Side-chain substitutions in a nanobody designed against a TraR/DksA family regulator

The starting design was a nanobody (VHH) modelled with all three CDRs against a loop-rich patch of its target, a TraR/DksA family transcriptional regulator. The structures and effects on binding described here were all computed, not measured.

Target sequence: MSLSNAQQENLKKRLEQMKQQIEEDLRHHNPGKLDAGAGEGDSVTNDVISHDTMAQYLHQHEEWQALQRAQARLAENIADICQECGVLIPFARLEAEPTAERCIACQEKMEAEQQRLHIHTHNSM

Starting nanobody: QLQLVESGGGLVQAGGSMRLSCAASRNIMGYIMGWHRQAPGKQRELVAKIIADRTNYADSVKGRFTISRDNTKNTVYLQMNSLKVEDTAVYYCAAQRISSGKEYWGQGTQVTVSS

Folding the sequences together gives this model.
């Protein structure tokens, strides 16, 4: 069953809110807002940047891209269609995870393959 | 690599009916399936498409044409009723992979509607 107009509007608003939150978080972590001057600020900022800070930035970038894809899927009226197998994604799943683009079965298959490749790469060492 | 083979075209009198078939070489779930047509001297145009259980039609064919699919046979159909001379064209089956947007095309089948 297709998403209702209310369900589509709900997802549209949630996706935009999630993007706005990422934009605000990125502006909050902008080195230019934290720097006192080019020479001193750049050096101090680089010294305090941690692996956790870099990992958070990369996660936010990936989330941003996922949100853009989800917005495009919603605009094309395919937000609730699994991109791998074409079965419908229930609204409850989209409500819980607005960026979902796979049904649960295809998502689990992809994650199992990702885990297998990670184990394979590790064992090759 | 998805291969598409159209069949069912030919000559039909105006007002008649014809059913086109498009056999895919593998599972068509996860694809947007569609029919396009190209009349002599005109651009290729979308006729109908189907994704999951959702269908869309060109205004010129609404109420006369029906697209359907049988996932167990990996086949898409176009039932064409109340045919008009203006429906004369080469009809192409097309598939677009949802995840990548990659397109696959059949070789086309001629439909000729005589008055």
């Amino acid at each position: 069953m297709s998403l209702s107009n209310a369900q589509q509007e709900n997802l549209k608003k949630r996706l935009e809110q999630m993007k706005q939150q990422i934009e605000e978080d990125l502006r909050h972590h902008n080195p230019g807002k934290l720097d006192a001057g080019a020479g001193e600020g750049d050096s101090v900022t680089n010294d305090v940047i941690s692996h956790d800070t870099m990992a958070q930035y990369l996660h936010q970038h990936e989330e941003w891209q996922a949100l853009q894809r989800a917005q495009a899927r919603l605009a094309e009226n395919i937000a609730d269609i699994c991109q791998e197998c074409g079965v419908l994604i229930p609204f409850a799943r989209l409500e819980a995870e607005p960026t979902a683009e796979r049904c649960i079965a295809c998502q689990e298959k992809m994650e199992a393959e990702q885990q297998r490749l990670h184990i394979h790469t590790h064992n090759s060492m | 690599q998805l291969q598409l083979v159209e069949s069912g075209g030919g000559l039909v009198q105006a007002g008649g009916s014809m059913r086109l078939s498009c056999a895919a070489s593998r599972n068509i779930m996860g694809y947007i399936m569609g029919w396009h047509r190209q009349a002599p001297g005109k651009q290729r145009e979308l006729v109908a498409k189907i994704i999951a259980d959702r269908t869309n039609y060109a205004d010129s064919v609404k109420g006369r044409f029906t697209i359907s699919r049988d996932n167990t046979k990996n086949t898409v159909y176009l039932q064409m009723n109340s045919l008009k001379v203006e429906d004369t064209a080469v009809y192409y089956c097309a598939a677009q992979r949802i995840s990548s947007g990659k397109e696959y095309w059949g070789q086309g089948t001629q439909v000729t509607v005589s008055s």

Numbering runs sequentially along each chain and follows no antibody scheme. In CDR1, Met29 lay against the target's Cys85. In CDR2, Ile51 rested on target Ile78 and Ile81, while Arg54 formed a salt bridge with target Asp80, hydrogen-bonded to Ser2 and the Asn77 backbone, and leaned on Ser2 and Ile81. In CDR3, Arg97 met target Glu84 through packing, a salt bridge and a backbone hydrogen bond, and Ile98 and Ser99 sat against target Gln83. This design served as the current lead until a variant outranked it.

Let's begin with R54T, in CDR2, which was predicted to hurt binding badly. The arginine had linked the target's Ser2 with Asn77, Asp80 and Ile81, and with threonine there the nanobody could not be placed reliably. A short, neutral side chain presumably could neither span that distance nor answer the aspartate's charge.

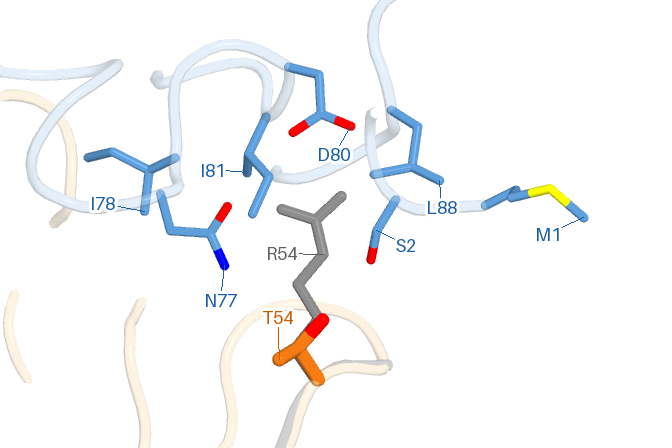
R54T laid onto the earlier design's pose, with the old side chain gray, the new one orange, and target residues including Ser2, Asn77, Asp80 and Ile81 blue. Here and below, any dashes link polar atoms that lie close in one sampled model; the description keeps to bonds found in a majority of the models.

The modelled interaction of the G30D variant lost a great deal of strength against the current lead. Gly30, in CDR1, had only grazed the target loop from Gln83 to Gly86, and the aspartate version had no dependable binding mode. An acid close to target Glu84 may have been more than this particular interface could absorb.

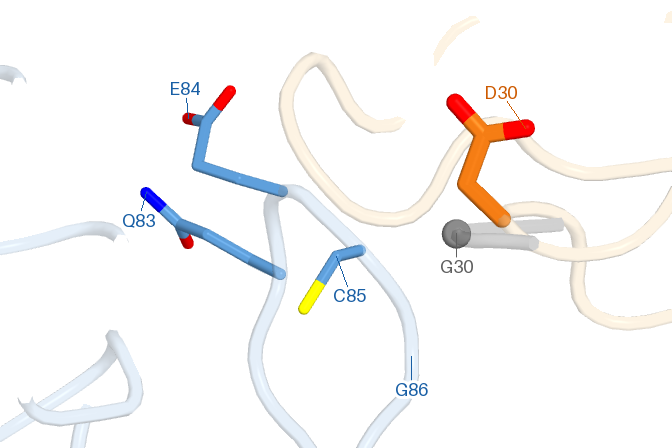
G30D beside target Gln83, Glu84, Cys85 and Gly86.

What I98V did, basically, was reduce predicted binding sharply. Ile98 in CDR3 had packed against target Gln83, whereas the valine variant found no convincing position. Valine keeps the branch at the beta carbon but is a carbon shorter, so the site probably needed the extra reach.

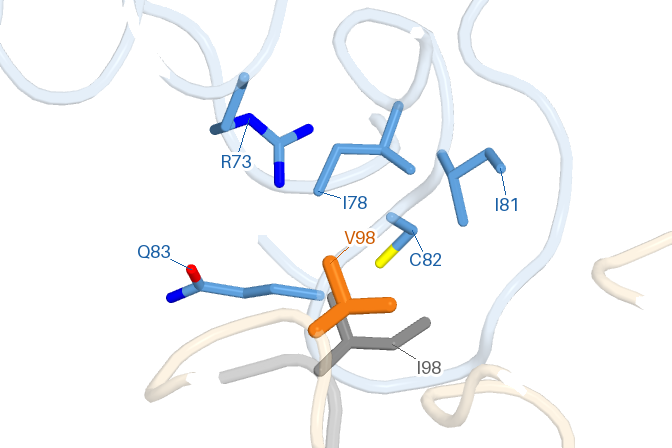
I98V with target Arg73, Ile78, Ile81, Cys82 and Gln83.

The Q96R variant outperformed the current lead in computed binding. Gln96 in CDR3 had made no consistent contact, but arginine formed a salt bridge with Glu76, on a target helix beside the loop patch. Its length and positive charge appear to have turned an idle position into an additional anchor. Q96R was carried forward.

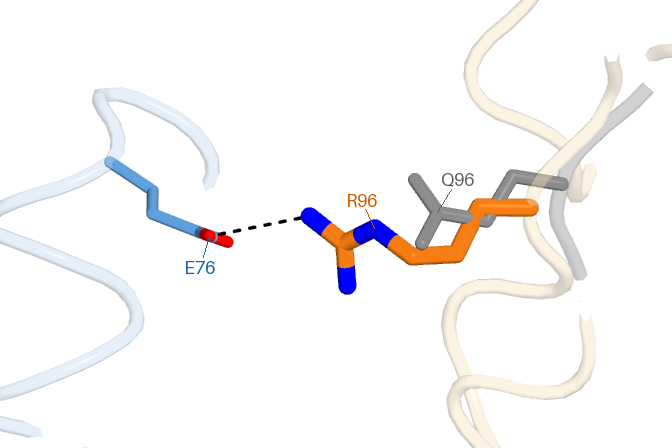
Q96R and target Glu76.

With S99N, made on that new lead, predicted binding went down. Ser99 in CDR3 had rested on target Gln83. Asparagine kept that contact and added packing and a hydrogen bond to target Glu84, while the binder's Arg97 stopped packing on the same glutamate. The larger amide may have crowded this corner, but the contacts alone did not explain the decline.

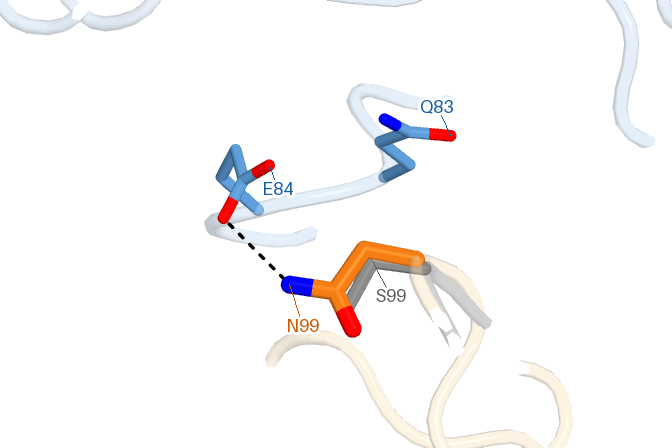
S99N near target Gln83 and Glu84.

Now consider R97Y, which hurt modelled binding severely. Arg97 in CDR3 had engaged both the side chain and the backbone of target Glu84, and the tyrosine variant gave no trustworthy complex. A rigid, neutral ring was probably a poor stand-in for a flexible cation beside that acid.

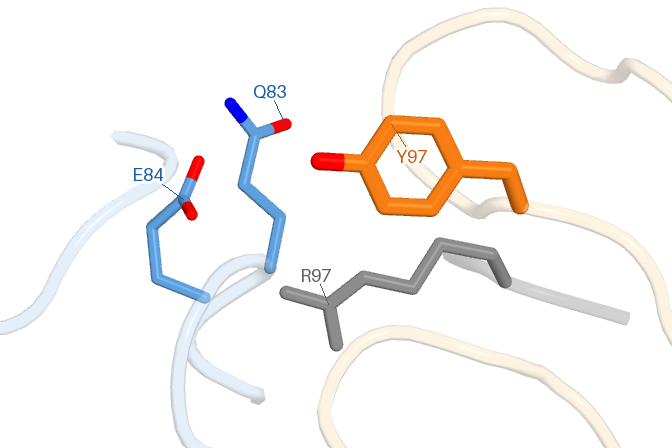
R97Y with target Gln83 and Glu84.

The G30D variant, this time built with Arg96 present, roughly kept the predicted strength of the current lead. Where glycine had skimmed the loop, aspartate packed against target Glu84 and Cys85, but the binder's Arg97 lost its packing and backbone hydrogen bond to Glu84. Gains and losses may have cancelled, and the substitution was not retained. Only Q96R separated this variant from the earlier G30D, which suggests that the added salt bridge made the interface more tolerant.

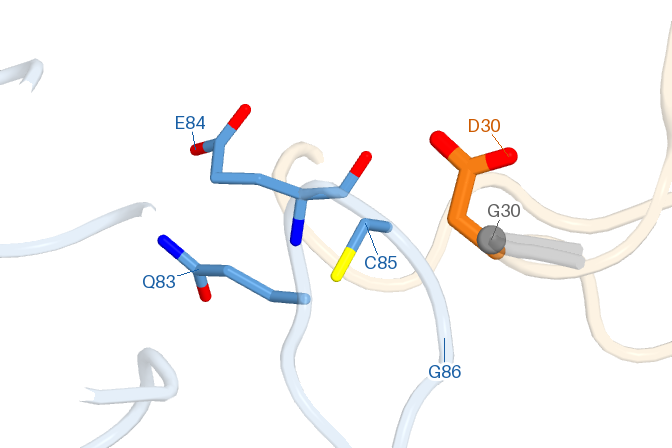
G30D alongside the target stretch from Gln83 to Gly86.

What A52Y did was cut expected binding steeply. Ala52 in CDR2 had just brushed target Ile81. Tyrosine reached target Val87 and Leu88, while over in CDR3 Arg97 ceased to pack on target Glu84. An aromatic ring on hydrophobic residues looks attractive, but making room for it may have disturbed the seating of the whole nanobody.

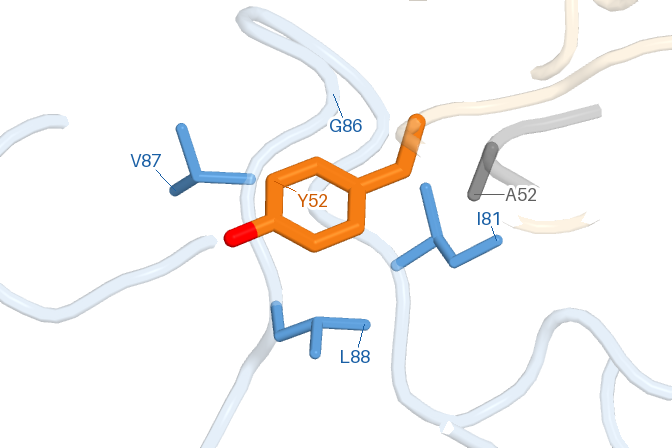
A52Y among target Ile81, Gly86, Val87 and Leu88.

In predicted binding, the M29E variant underperformed the current lead. In that lead, Met29 of CDR1 lay on target Gly86. Glutamate lay on Cys85 instead, and the binder's Arg97 lost its packing and backbone hydrogen bond to target Glu84. A carboxylate is costly to strip of water, and this stretch of target offered no positive partner, so methionine was probably the more comfortable fit.

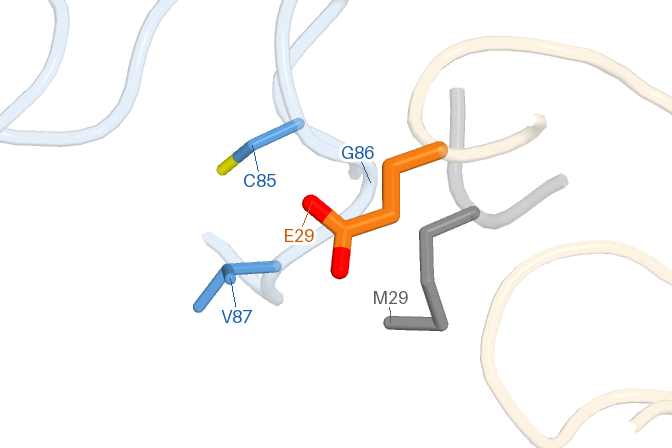
M29E with target Cys85, Gly86 and Val87.

As for R97N, computed binding fell a long way. Asparagine made no lasting contact with the target, giving up all that arginine had done at target Glu84. With a large aromatic and a small amide both faring poorly, the likely requirement in this lead was arginine's combination of reach and charge.

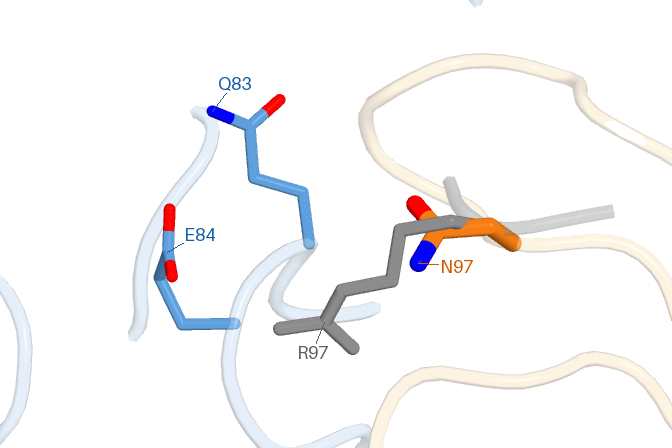
R97N shown with target Gln83 and Glu84.

Let's turn to I98L, which was predicted to help binding. Leucine packed on target Gln83 just as isoleucine had, and the neighbouring Arg97 in CDR3 actually lost its packing on target Glu84, so the contacts did not account for the gain. Leucine keeps the bulk that valine lacked and moves the branch outward, which may have suited the surface better. I98L joined Q96R in the current lead.

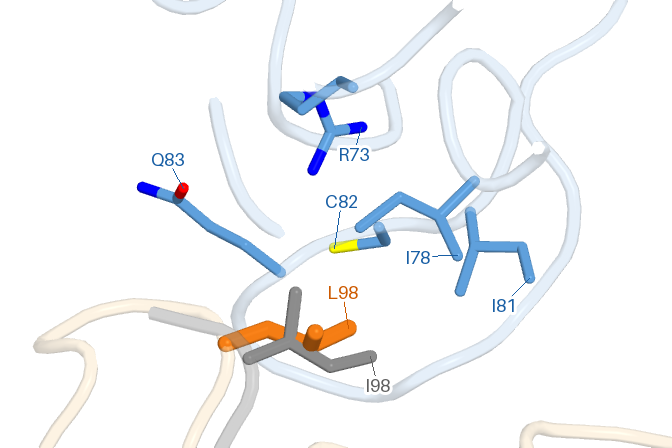
I98L near target Arg73, Ile78, Ile81, Cys82 and Gln83.

The R54T variant, remade on this lead, lost much of the interaction's predicted strength. Arg54 had still been paired with target Asp80, hydrogen-bonded to the Asn77 backbone and packed on Ser2 and Ile81. Threonine again left the nanobody's placement uncertain, so the improvements in CDR3 apparently could not cover for this loss in CDR2.

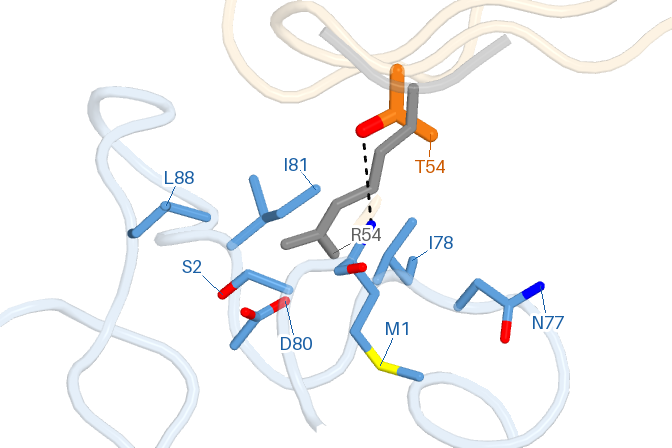
R54T with target residues including Ser2, Asn77, Asp80 and Ile81.

The effect of R54F was a large reduction in modelled binding. In place of arginine's network around target Asp80, there was no credible docked arrangement. Phenylalanine offers plenty of surface for packing, but its side chain forms neither salt bridges nor conventional hydrogen bonds. Bulk alone therefore seemed insufficient at this position.

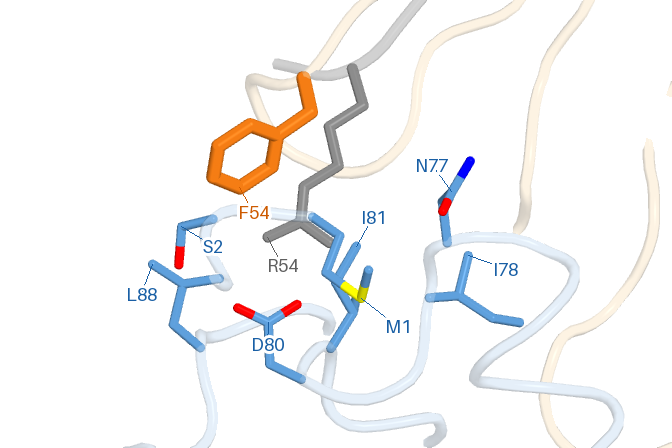
R54F amid target Ser2, Asn77, Ile78, Asp80 and Ile81.

The G30P variant's predicted binding surpassed that of the current lead. Proline turned glycine's glancing approach into packing on target Glu84 and Cys85. Elsewhere in the binder, Leu98 gained contact with target Ile81, while Arg97 lost its salt bridge to Glu84. The ring touched the same residues that aspartate had, but brought no charge and may also have stiffened CDR1 in a useful shape. G30P was kept, along with Q96R and I98L.

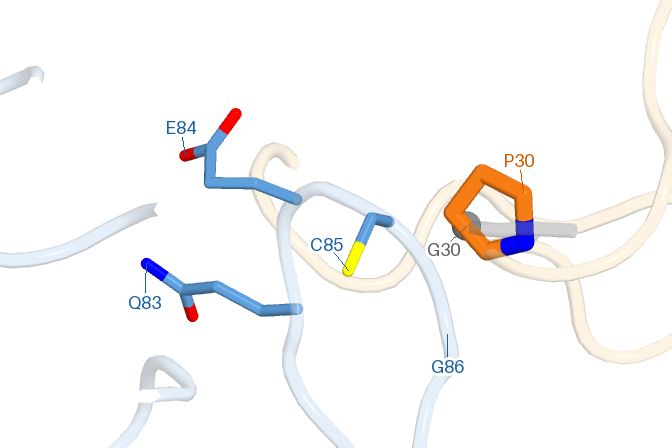
G30P beside target Gln83, Glu84, Cys85 and Gly86.

With I51V, expected binding stayed about where it was. Ile51 in CDR2 packed on target Ile81 in the current lead, and valine did the same. The trimming that had been so costly at binder position 98 seemed harmless here, presumably because the shorter side chain still reached its partner. The lead retained isoleucine.

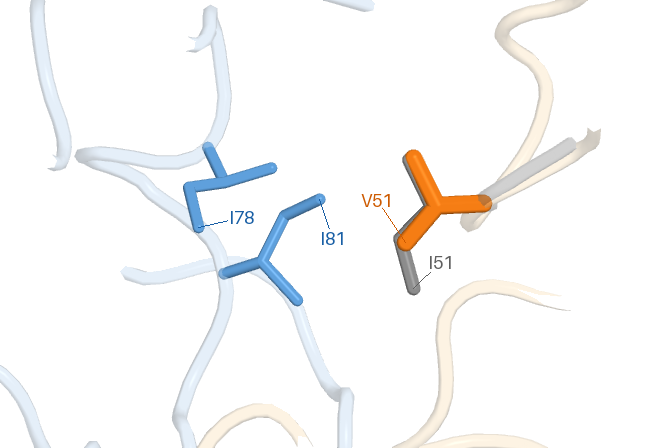
I51V with target Ile78 and Ile81.

Take R54T once more, now in the lead carrying Pro30, where it was predicted to damage binding heavily. Arginine had held its salt bridge to target Asp80, its hydrogen bonds to Ser2 and the Asn77 backbone, and its packing on Ser2 and Ile81. With threonine, no reliable complex emerged, suggesting that better packing in CDR1 had not relieved the dependence on that network.

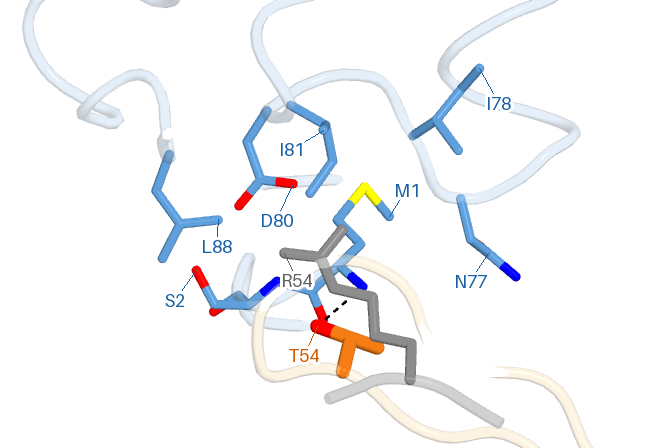
R54T in the vicinity of target Ser2, Asn77, Asp80 and Ile81.

The computed interaction of the M29I variant was far weaker than that of the current lead. Met29 had by now settled across target Gly86 and Val87. Isoleucine made only faint contact with target Cys85 and Gly86, and the binder's Pro30 lost its packing on Cys85. Hydrophobicity was apparently not enough, and a shorter side chain branched near the backbone probably could not follow the loop as methionine did.

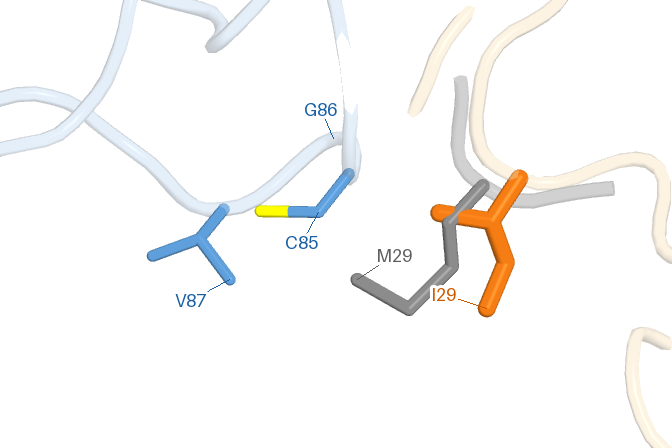
M29I near target Cys85, Gly86 and Val87.

The best design overall carried G30P, Q96R and I98L. It ranked far above the start in predicted binding, and its interface was modelled with confidence.

Final nanobody: QLQLVESGGGLVQAGGSMRLSCAASRNIMPYIMGWHRQAPGKQRELVAKIIADRTNYADSVKGRFTISRDNTKNTVYLQMNSLKVEDTAVYYCAARRLSSGKEYWGQGTQVTVSS

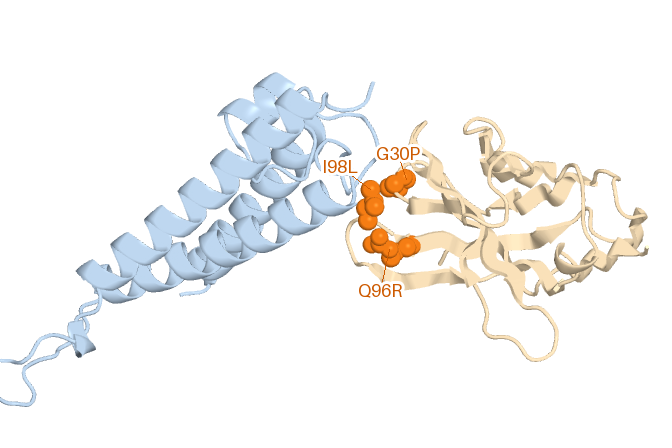
The whole final complex, with the target pale blue, the binder pale orange, and the side chains changed by G30P, Q96R and I98L as orange spheres.

Taken together, the predictions favored a binder that met this target's acids with long, positive side chains. The clearest case was Arg54, which tied target Asp80 to its surroundings and could not be replaced in any background tried. Arg96 added a salt bridge to target Glu76. Arg97 was strongly preferred to tyrosine or asparagine while it engaged target Glu84, although it was no longer among the final design's steady contacts and was not retested there.

Along the target loop from Ile81 to Val87, the predictions favored nonpolar side chains of particular shapes: a flexible methionine at binder position 29, proline at 30, leucine at 98, and either isoleucine or valine at 51. Small residues did better at 52 and 99, where tyrosine and asparagine added contacts yet lowered predicted binding. Also disfavored were threonine or phenylalanine at 54, valine at 98, and glutamate or isoleucine at 29, while aspartate at 30 was neutral at best.